Researcher: The target is an odorant-binding protein from Agrilus: MNATILFLVVLYLFSTNADPGKSNTIEVREWENNLIKDELSCINSTGVSLNVIERTKVTLELPEDDPKYKEYLKCFYTKRGYQNDSGEVLYDNIKIMIHQFTNATEATRIIDLCKETKGTTPEENAFVAQKCLLNLFHPKTEEEEKTQE

The starting minibinder is: MSRMSAEEMIRILRELLAMLRRTGRGAEEWIRRIERIIRELEEMEEEDEEILEEAERQIFITLIMYGLG

A model of the two together, with the target as the first chain:
């Protein structure tokens, strides 16, 4: 099969896959598969430790001294459309994602407080964006709560 | 700002839980935390502000850490 025929088959499949009435399960699985592919691609290209990613998600302690985590985050946000090729974080796209799960208008509004948070590189931009967003919704650390209780 | 109802929070947390179970590598502790919050919301006979605030924080932190990445 030559490349011209393969190209037309791919275009045809895109056209027929624009019908969302068939199955939400198929679209959900494709979204999840793309999430996994983008994560694995960025892990492989940056060399970030999987243990660092997993520990960060469990503890919410962002690894400030790990440049590969910051490279991973920039890679992932870029693939997801939350960061452009200039390294700018696209907070309006982050709001669109959040609105797929909740209509909490006030929570979306406070995300705008992070728009002026910038680093010196695209990798730092991604990291400080995650840090700012996390602090909006987790203002007290678990360590502070444990020691004060 | 209008606070989400407990029923709305449970619905959202269940959607996030299903996502984490399918896609979240190493998310076992996160899954247990969400399961606990759902039980607290379901067992609440009257509104408990600490439970509602914990549930709201968990929703947004999960979206930030897993839904963005």
């Amino acid at each position: 099969m030559n490349a011209t025929i393969l190209f037309l088959v791919v275009l045809y499949l895109f056209s027929t896959n624009a019908d969302p009435g068939k199955s939400n399960t198929i679209e959900v699985r494709e979204w999840e598969n793309n999430l996994i592919k983008d994560e694995l691609s960025c892990i492989n290209s940056t060399g970030v430790s999987l243990n660092v990613i997993e520990r960060t998600k469990v503890t919410l302690e962002l690894p400030e001294d790990d440049p590969k985590y910051k490279e991973y985050l920039k890679c992932f946000y870029t693939k997801r459309g939350y960061q452009n090729d200039s390294g700018e974080v696209l907070y309006d796209n982050i709001k669109i994602m959040i609105h797929q799960f909740t209509n909490a208008t006030e929570a979306t509004r406070i995300i705008d407080l992070c728009k002026e948070t910038k680093g010196t590189t695209p990798e730092e931009n991604a990291f400080v964006a995650q840090k700012c967003l996390l602090n909006l919704f987790h203002p007290k650390t678990e360590e502070e709560e444990k020691t004060q209780e | 700002m209008s606070r989400m109802s407990a029923e709305e929070m449970i619905r959202i947390l269940r959607e996030l839980l299903a996502m984490l179970r399918r896609t979240g590598r190493g998310a076992e502790e996160w899954i247990r935390r969400i399961e606990r919050i759902i039980r607290e919301l379901e067992e609440m006979e009257e509104e408990d502000e600490e439970i509602l605030e914990e549930a709201e924080r968990q929703i947004f932190i999960t979206l930030i850490m897993y839904g963005l990445g």

Modeller: All structures and binding outcomes here are computed predictions, and none has been measured.

Researcher: Is the binder variant with Arg3→Ser and Ile12→Ser a gain, a loss or neutral for binding?

Modeller: A predicted gain, so it becomes the baseline. In the binder's opening loop, Arg3 has no steady partner, whereas Ser3 hydrogen-bonds to target Glu106. On helix 1, Ile12 rests against target Thr102, while Ser12 hydrogen-bonds to the backbone of target Phe101. Either small polar side chain could account for the gain.

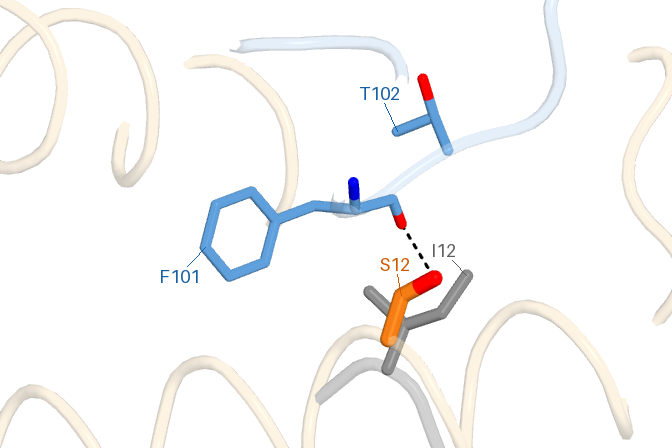
Ile12→Ser, with the old side chain gray, the new one orange, and target Phe101 and Thr102 blue. Each close-up shows one of several predicted models, with close polar atoms joined by dashes; some don't hold up in repeat predictions, and the text doesn't count them.

Researcher: Would you keep or drop the variant with Ser2→Asn, Arg33→Phe and Gly69→Val?

Modeller: Drop it; predicted binding suffers. Binder positions 2 and 33 give up only faint contacts. The terminal Val69 reaches target Ile94, but neighbouring binder Leu68 stops packing against target Tyr77 and Tyr82, despite gaining a backbone hydrogen bond to the latter. A bulkier terminus may unseat the end of helix 3.

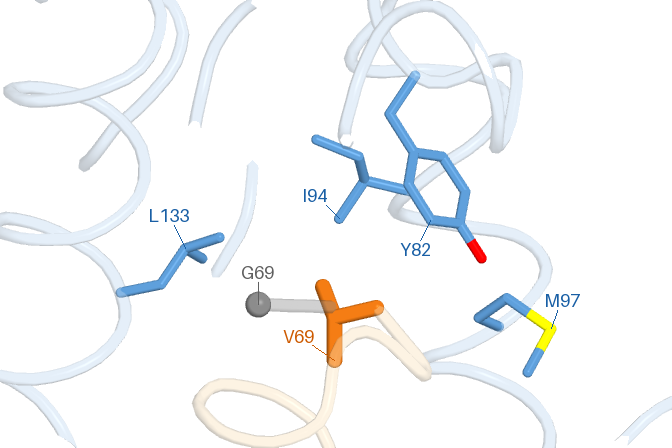
Gly69→Val near target Tyr82, Ile94 and Met97, with the old binder overlaid on the new pose.

Researcher: Do Glu15→Lys, Arg33→Gly and Leu63→Ser make a stronger or weaker binder than the baseline?

Modeller: Weaker, as modelled. Leu63 on helix 3 covers target Ile98 and Phe101, while serine only grazes Met97 and Phe101 in that greasy patch. Binder position 15 also loses touch with Phe101, and glycine may loosen helix 2. Lost hydrophobic packing is a likely contributor.

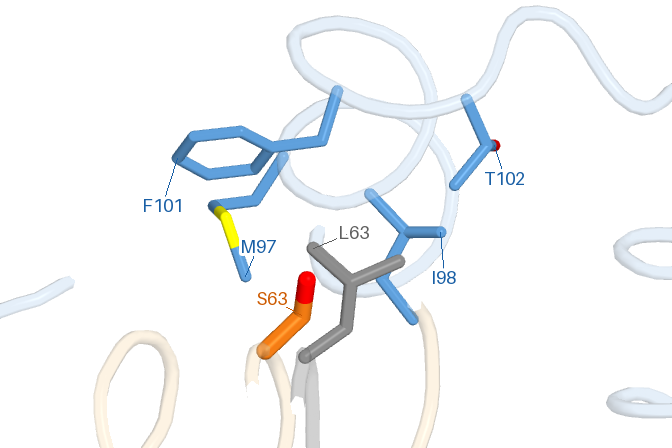
Leu63→Ser beside target Met97, Ile98 and Phe101.

Researcher: Is the variant with Ser12→Thr and Leu68→Phe a poorer binder than the baseline?

Modeller: No, it is predicted to be about equivalent, and the baseline stays. Binder Thr12 keeps the backbone hydrogen bond and adds packing against target Phe101. Binder Phe68 trades leucine's packing among target Tyr77, Tyr82, Ile94 and Met97 for Trp31, Leu35 and Phe101, apparently exchanging one hydrophobic site for another without net benefit.

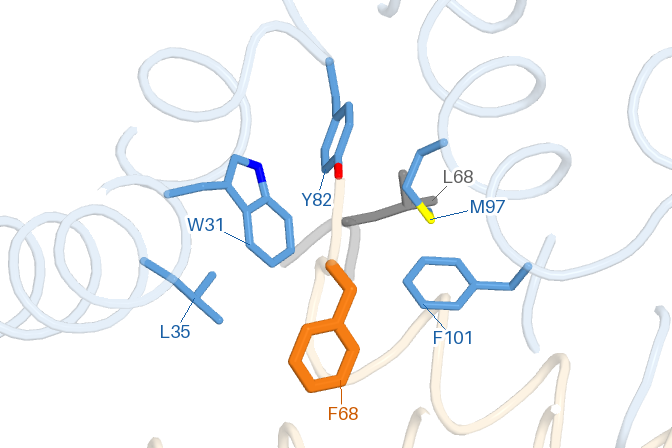
Leu68→Phe near target Trp31, Leu35, Tyr82 and Phe101, with the old binder overlaid on the new pose.

Researcher: How would you label Glu15→Arg with Glu56→Arg: gain, loss or neutral?

Modeller: A computed gain, and both edits carry forward. Binder Arg15 still lies against target Phe101 and adds a hydrogen bond to the backbone of target Gln100. On helix 3, Glu56 pairs with target Arg109 but sits near the like-charged Glu106. Arg56 reverses this, bridging to Glu106 while close to Arg109. The benefit could come from either position.

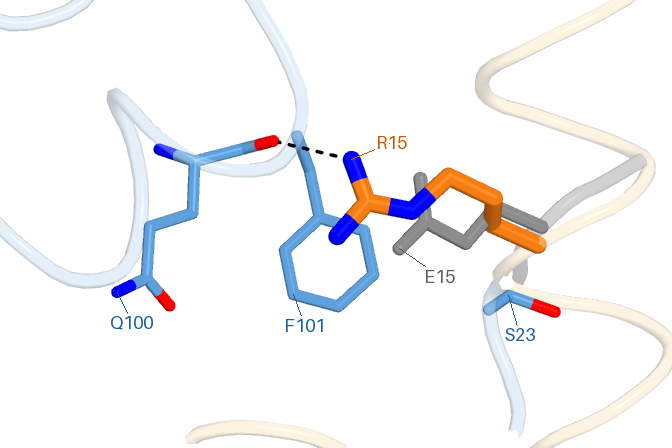
Glu15→Arg beside target Gln100 and Phe101.

Researcher: Keep or drop Ser12→Thr, Phe60→Ile and Leu63→Ile?

Modeller: Drop them; predicted binding suffers greatly. Phe60 on helix 3 spans target Ile98, Thr102, Glu106, Ile110 and Phe137, whereas isoleucine reaches only Phe137. The pose shifts, binder position 63 loses target Ile98, and positions 12 and 15 lose their hydrogen bonds. Removing the broad ring is a plausible cause, though it is not isolated here.

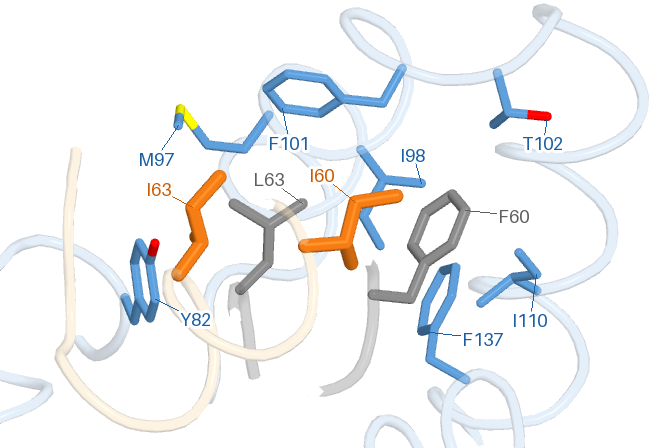
Phe60→Ile and Leu63→Ile among target Ile98, Phe101, Ile110 and Phe137.

Researcher: Is the variant with Ser12→Thr and Arg15→Ser stronger or weaker than the baseline?

Modeller: Weaker, by prediction. Binder Thr12 keeps its hydrogen bond and adds packing, but Ser15 loses the bond to target Gln100 and hardly reaches Phe101. Serine seems too short to replace arginine there. The salt bridge from binder Arg56 to target Glu106 also disappears.

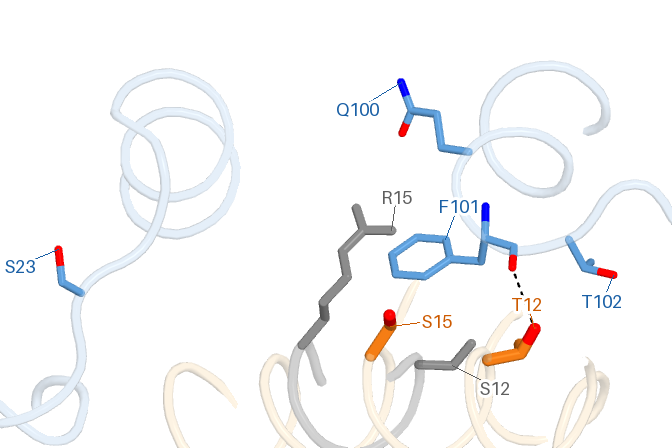
Arg15→Ser and Ser12→Thr beside target Gln100, Phe101 and Thr102.

Researcher: Do Arg57→Val and Met65→Tyr give a poorer binder?

Modeller: Yes, a poorer one is predicted. Both sit on helix 3. Val57 still meets target Phe137, while Tyr65 keeps methionine's partners, adds target Leu62 and hydrogen-bonds to the backbone of target Leu60. These contacts do not explain the decline.

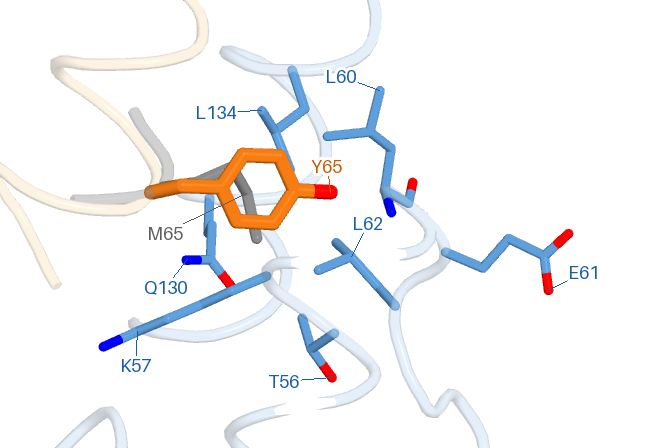
Met65→Tyr among target Thr56, Lys57, Leu60, Leu62 and Leu134.

Researcher: Gain, loss or neutral for Met19→Phe, Leu63→Ile and Leu68→Ile?

Modeller: A predicted gain, making this the new baseline. On helix 1, Met19 touches target Trp31 and Glu32; Phe19 instead lies against Trp31, Leu35 and Phe101, a hydrophobic group suited to an aromatic ring. Binder Ile68 retains leucine's site and adds target Ile98, while Ile63 keeps the same partners. Fuller packing probably helps, though no edit can take sole credit.

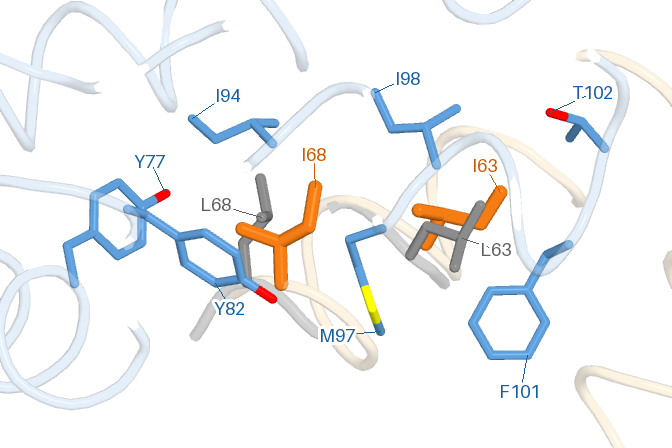
Leu68→Ile and Leu63→Ile among target Tyr77, Tyr82, Ile94, Ile98 and Phe101.

Researcher: Would you keep the variant with Arg15→His and Arg56→Asp?

Modeller: Drop it; modelled binding falls sharply. Binder His15 still touches target Phe101, but Asp56 loses the salt bridge to target Glu106. The pose moves, and binder Ser3, Met4 and Phe60 also lose contacts with that glutamate. A short acidic side chain is probably a poor neighbour for it.

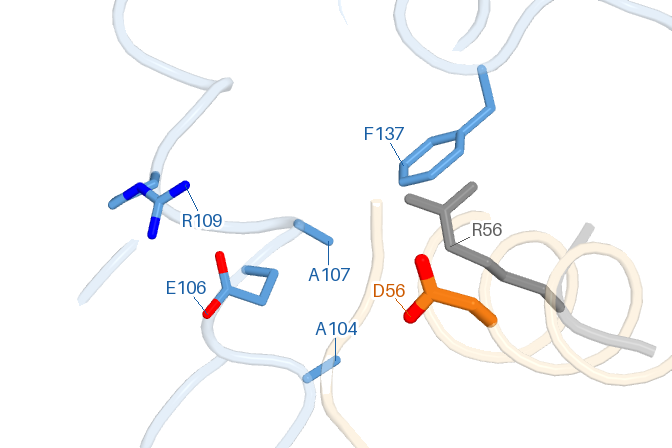
Arg56→Asp with target Ala104, Glu106, Arg109 and Phe137.

Researcher: Stronger or weaker with Glu40→Lys, Gln58→Glu and Gly67→Val?

Modeller: Neither; it is predicted to be about on par, so the baseline stands. Binder positions 40 and 58 have no steady target partner before or after. Val67 on helix 3 adds packing against target Met97 and Phe101, but the binder's opening loop lets go of target Glu106. The changes may offset each other.

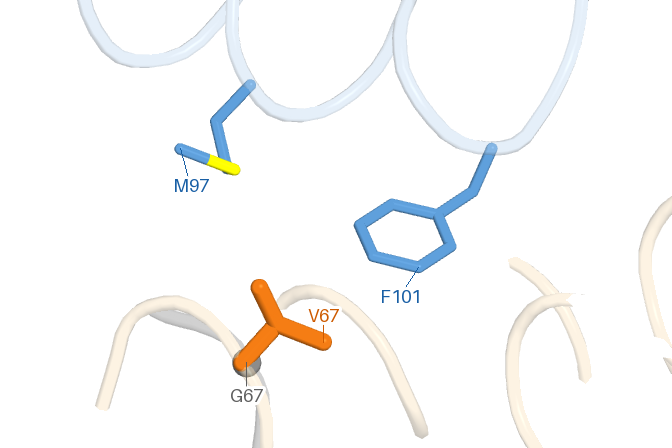
Gly67→Val beside target Met97 and Phe101.

Researcher: Is the variant with Arg15→Lys and Gln58→Glu a poorer binder?

Modeller: Yes, it is expected to be poorer. In this baseline, binder Arg15 simply rests against target Phe101, as lysine does, and position 58 stays out of contact. Binder Ser3 and Met4 lose target Glu106, but that also happens in the previous variant without a net cost, so the cause is unclear.

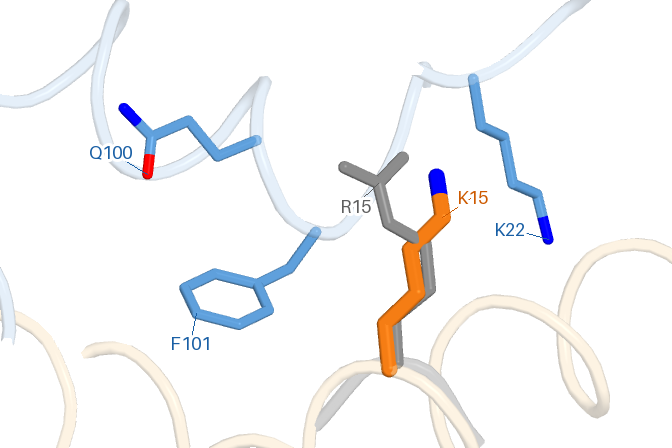
Arg15→Lys near target Lys22, Gln100 and Phe101.

Researcher: Are Phe19→Tyr, Trp30→Phe and Gly69→Thr together a gain, a loss or neutral?

Modeller: A large predicted loss. Binder Tyr19 exchanges target Phe101 for Glu32, perhaps because its hydroxyl prefers polar surroundings. On helix 2, Phe30 loses tryptophan's faint contacts. The terminal Thr69 gains hydrogen bonds to target Trp31 and Arg80, but the pose shifts and the opening loop leaves target Glu106. The new bonds may come at the expense of overall fit.

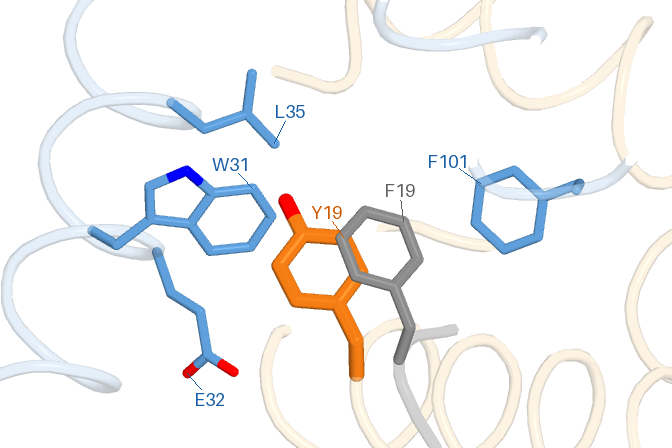
Phe19→Tyr among target Trp31, Glu32, Leu35 and Phe101.

Researcher: Keep or drop Arg22→Lys, Phe60→Ile and Gly67→Phe?

Modeller: Drop them; computed binding is far worse. Binder Lys22 preserves the salt bridge to target Glu32, though not the packing, and Phe67 gains target Trp31, Met97 and Phe101. Binder Ile60, however, loses target Ile98, Thr102 and Glu106. This again suggests that the ring at position 60 is hard to replace.

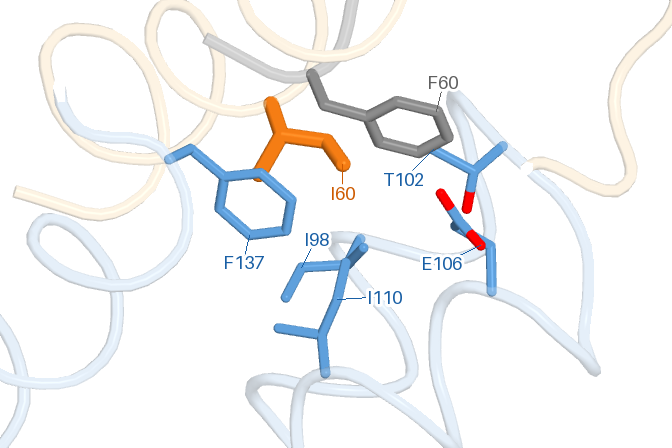
Phe60→Ile among target Ile98, Thr102, Glu106, Ile110 and Phe137.

Researcher: Is the variant with Leu16→Tyr and Glu29→Leu stronger or weaker?

Modeller: Much weaker, as predicted. Leu16 on helix 1 sits against target Phe101, which tyrosine only brushes. Leu29 on helix 2 picks up target Val58, but the binder shifts and its opening loop loses target Glu106. Either tyrosine's bulk or the new leucine contact could favor the displaced pose.

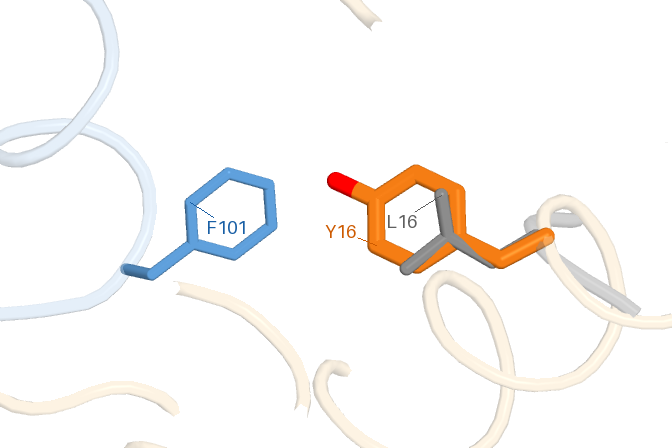
Leu16→Tyr beside target Phe101, with the old binder overlaid on the new pose.

Researcher: Do Arg56→Glu, Phe60→Ile and Ile63→Leu make a poorer binder?

Modeller: Yes, far poorer in the prediction. Binder Leu63 keeps target Ile98 and Phe101, but Glu56 loses the bridge to target Glu106, and Ile60 holds only target Ile98 and Phe137 as the pose changes. The charge reversal and the missing ring may both contribute.

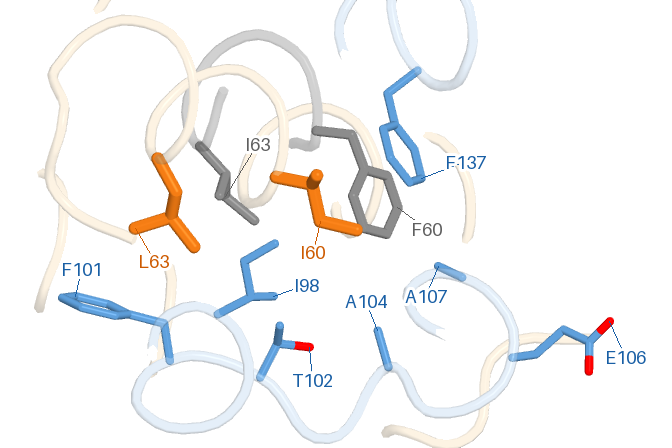
Phe60→Ile and Ile63→Leu near target Ile98, Phe101, Glu106 and Phe137.

Researcher: What label fits Arg57→Tyr with Ile68→Leu: gain, loss or neutral?

Modeller: A modelled loss. Binder Tyr57 extends from target Phe137 to His138 and Pro139, but Leu68 gives up target Ile98, and the opening loop loses its hold on target Glu106. That fits a preference for isoleucine's shape at position 68, although the tyrosine could also be responsible.

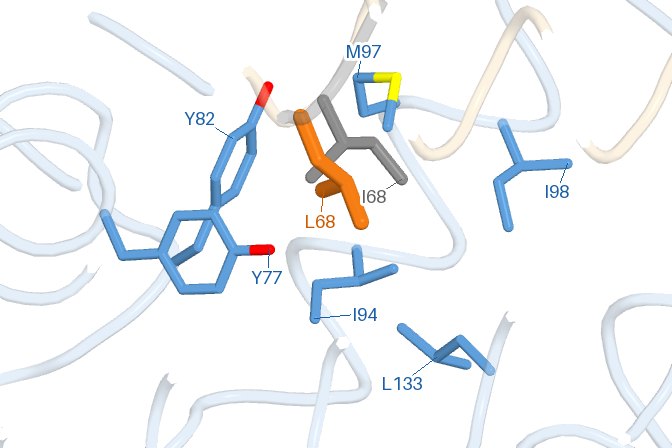
Ile68→Leu among target Tyr77, Tyr82, Ile94, Met97 and Ile98.

Researcher: Would you keep or drop Ser12→Asp with Glu29→Ala?

Modeller: Drop it; binding is expected to suffer. Binder position 29 has no steady contact either way. Asp12 hydrogen-bonds to target Thr102 instead of the Phe101 backbone, and binder Ser3 and Met4 lose target Glu106. Charged aspartate cannot donate a hydrogen bond as serine can, which may explain the switch.

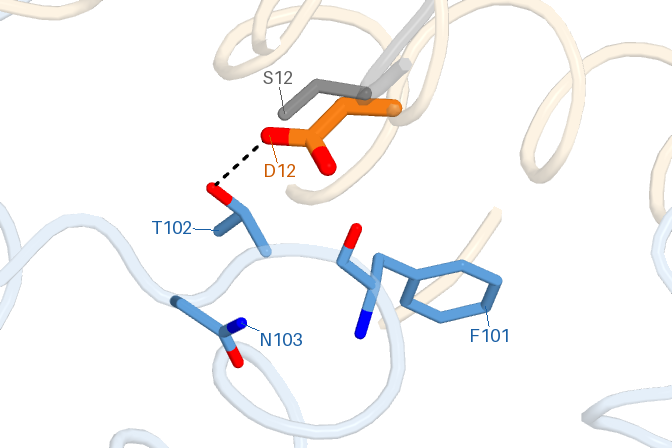
Ser12→Asp beside target Phe101, Thr102 and Asn103.

Researcher: Which design is best overall?

Modeller: The baseline carrying Arg3→Ser, Ile12→Ser, Glu15→Arg, Met19→Phe, Glu56→Arg, Leu63→Ile and Leu68→Ile. It is predicted to bind far better than the start, with a confidently modelled interface.

Its sequence is: MSSMSAEEMIRSLRRLLAFLRRTGRGAEEWIRRIERIIRELEEMEEEDEEILEEARRQIFITIIMYGIG

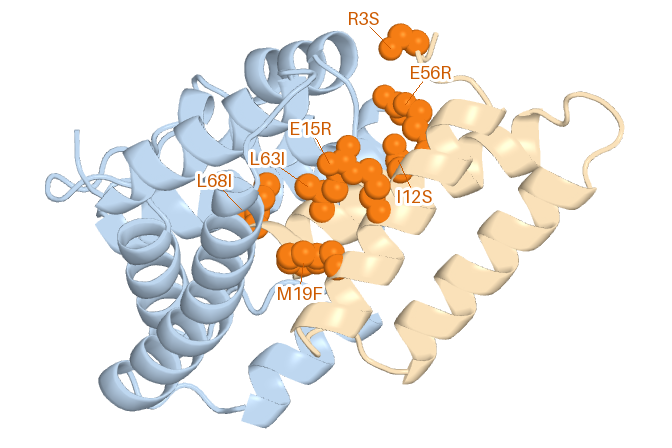
The final complex, with the target pale blue, the binder pale orange, and side chains that differ from the start as orange spheres.

Researcher: What does this target want from a binder?

Modeller: The predictions favor a hydrophobic face on helix 3, though every preference is inferred from combined edits. Binder Phe60 supplies a broad ring between target Ile98, Ile110 and Phe137. Isoleucine or leucine at 63 covers target Ile98 and Phe101, and Ile68 fits beside target Tyr77, Tyr82 and Ile94. Binder Ile61, Ile64 and Met65 extend this face over target Leu134. From helix 1, Leu16 and Phe19 close around target Phe101.

Around that core, they favor small hydrogen-bonding serines at binder positions 3 and 12, a long arginine at 15, and a positive charge at 56 facing target Glu106. Binder Arg22 and Arg25 pair with target Glu32 and Glu39.

They disfavor variants that shrink Phe60, put serine at 63, place an acid at 12 or 56, introduce tyrosine at 16, 19, 57 or 65, or enlarge Gly69. Extra contacts alone do not ensure better predicted binding, especially when the pose shifts or established packing is lost.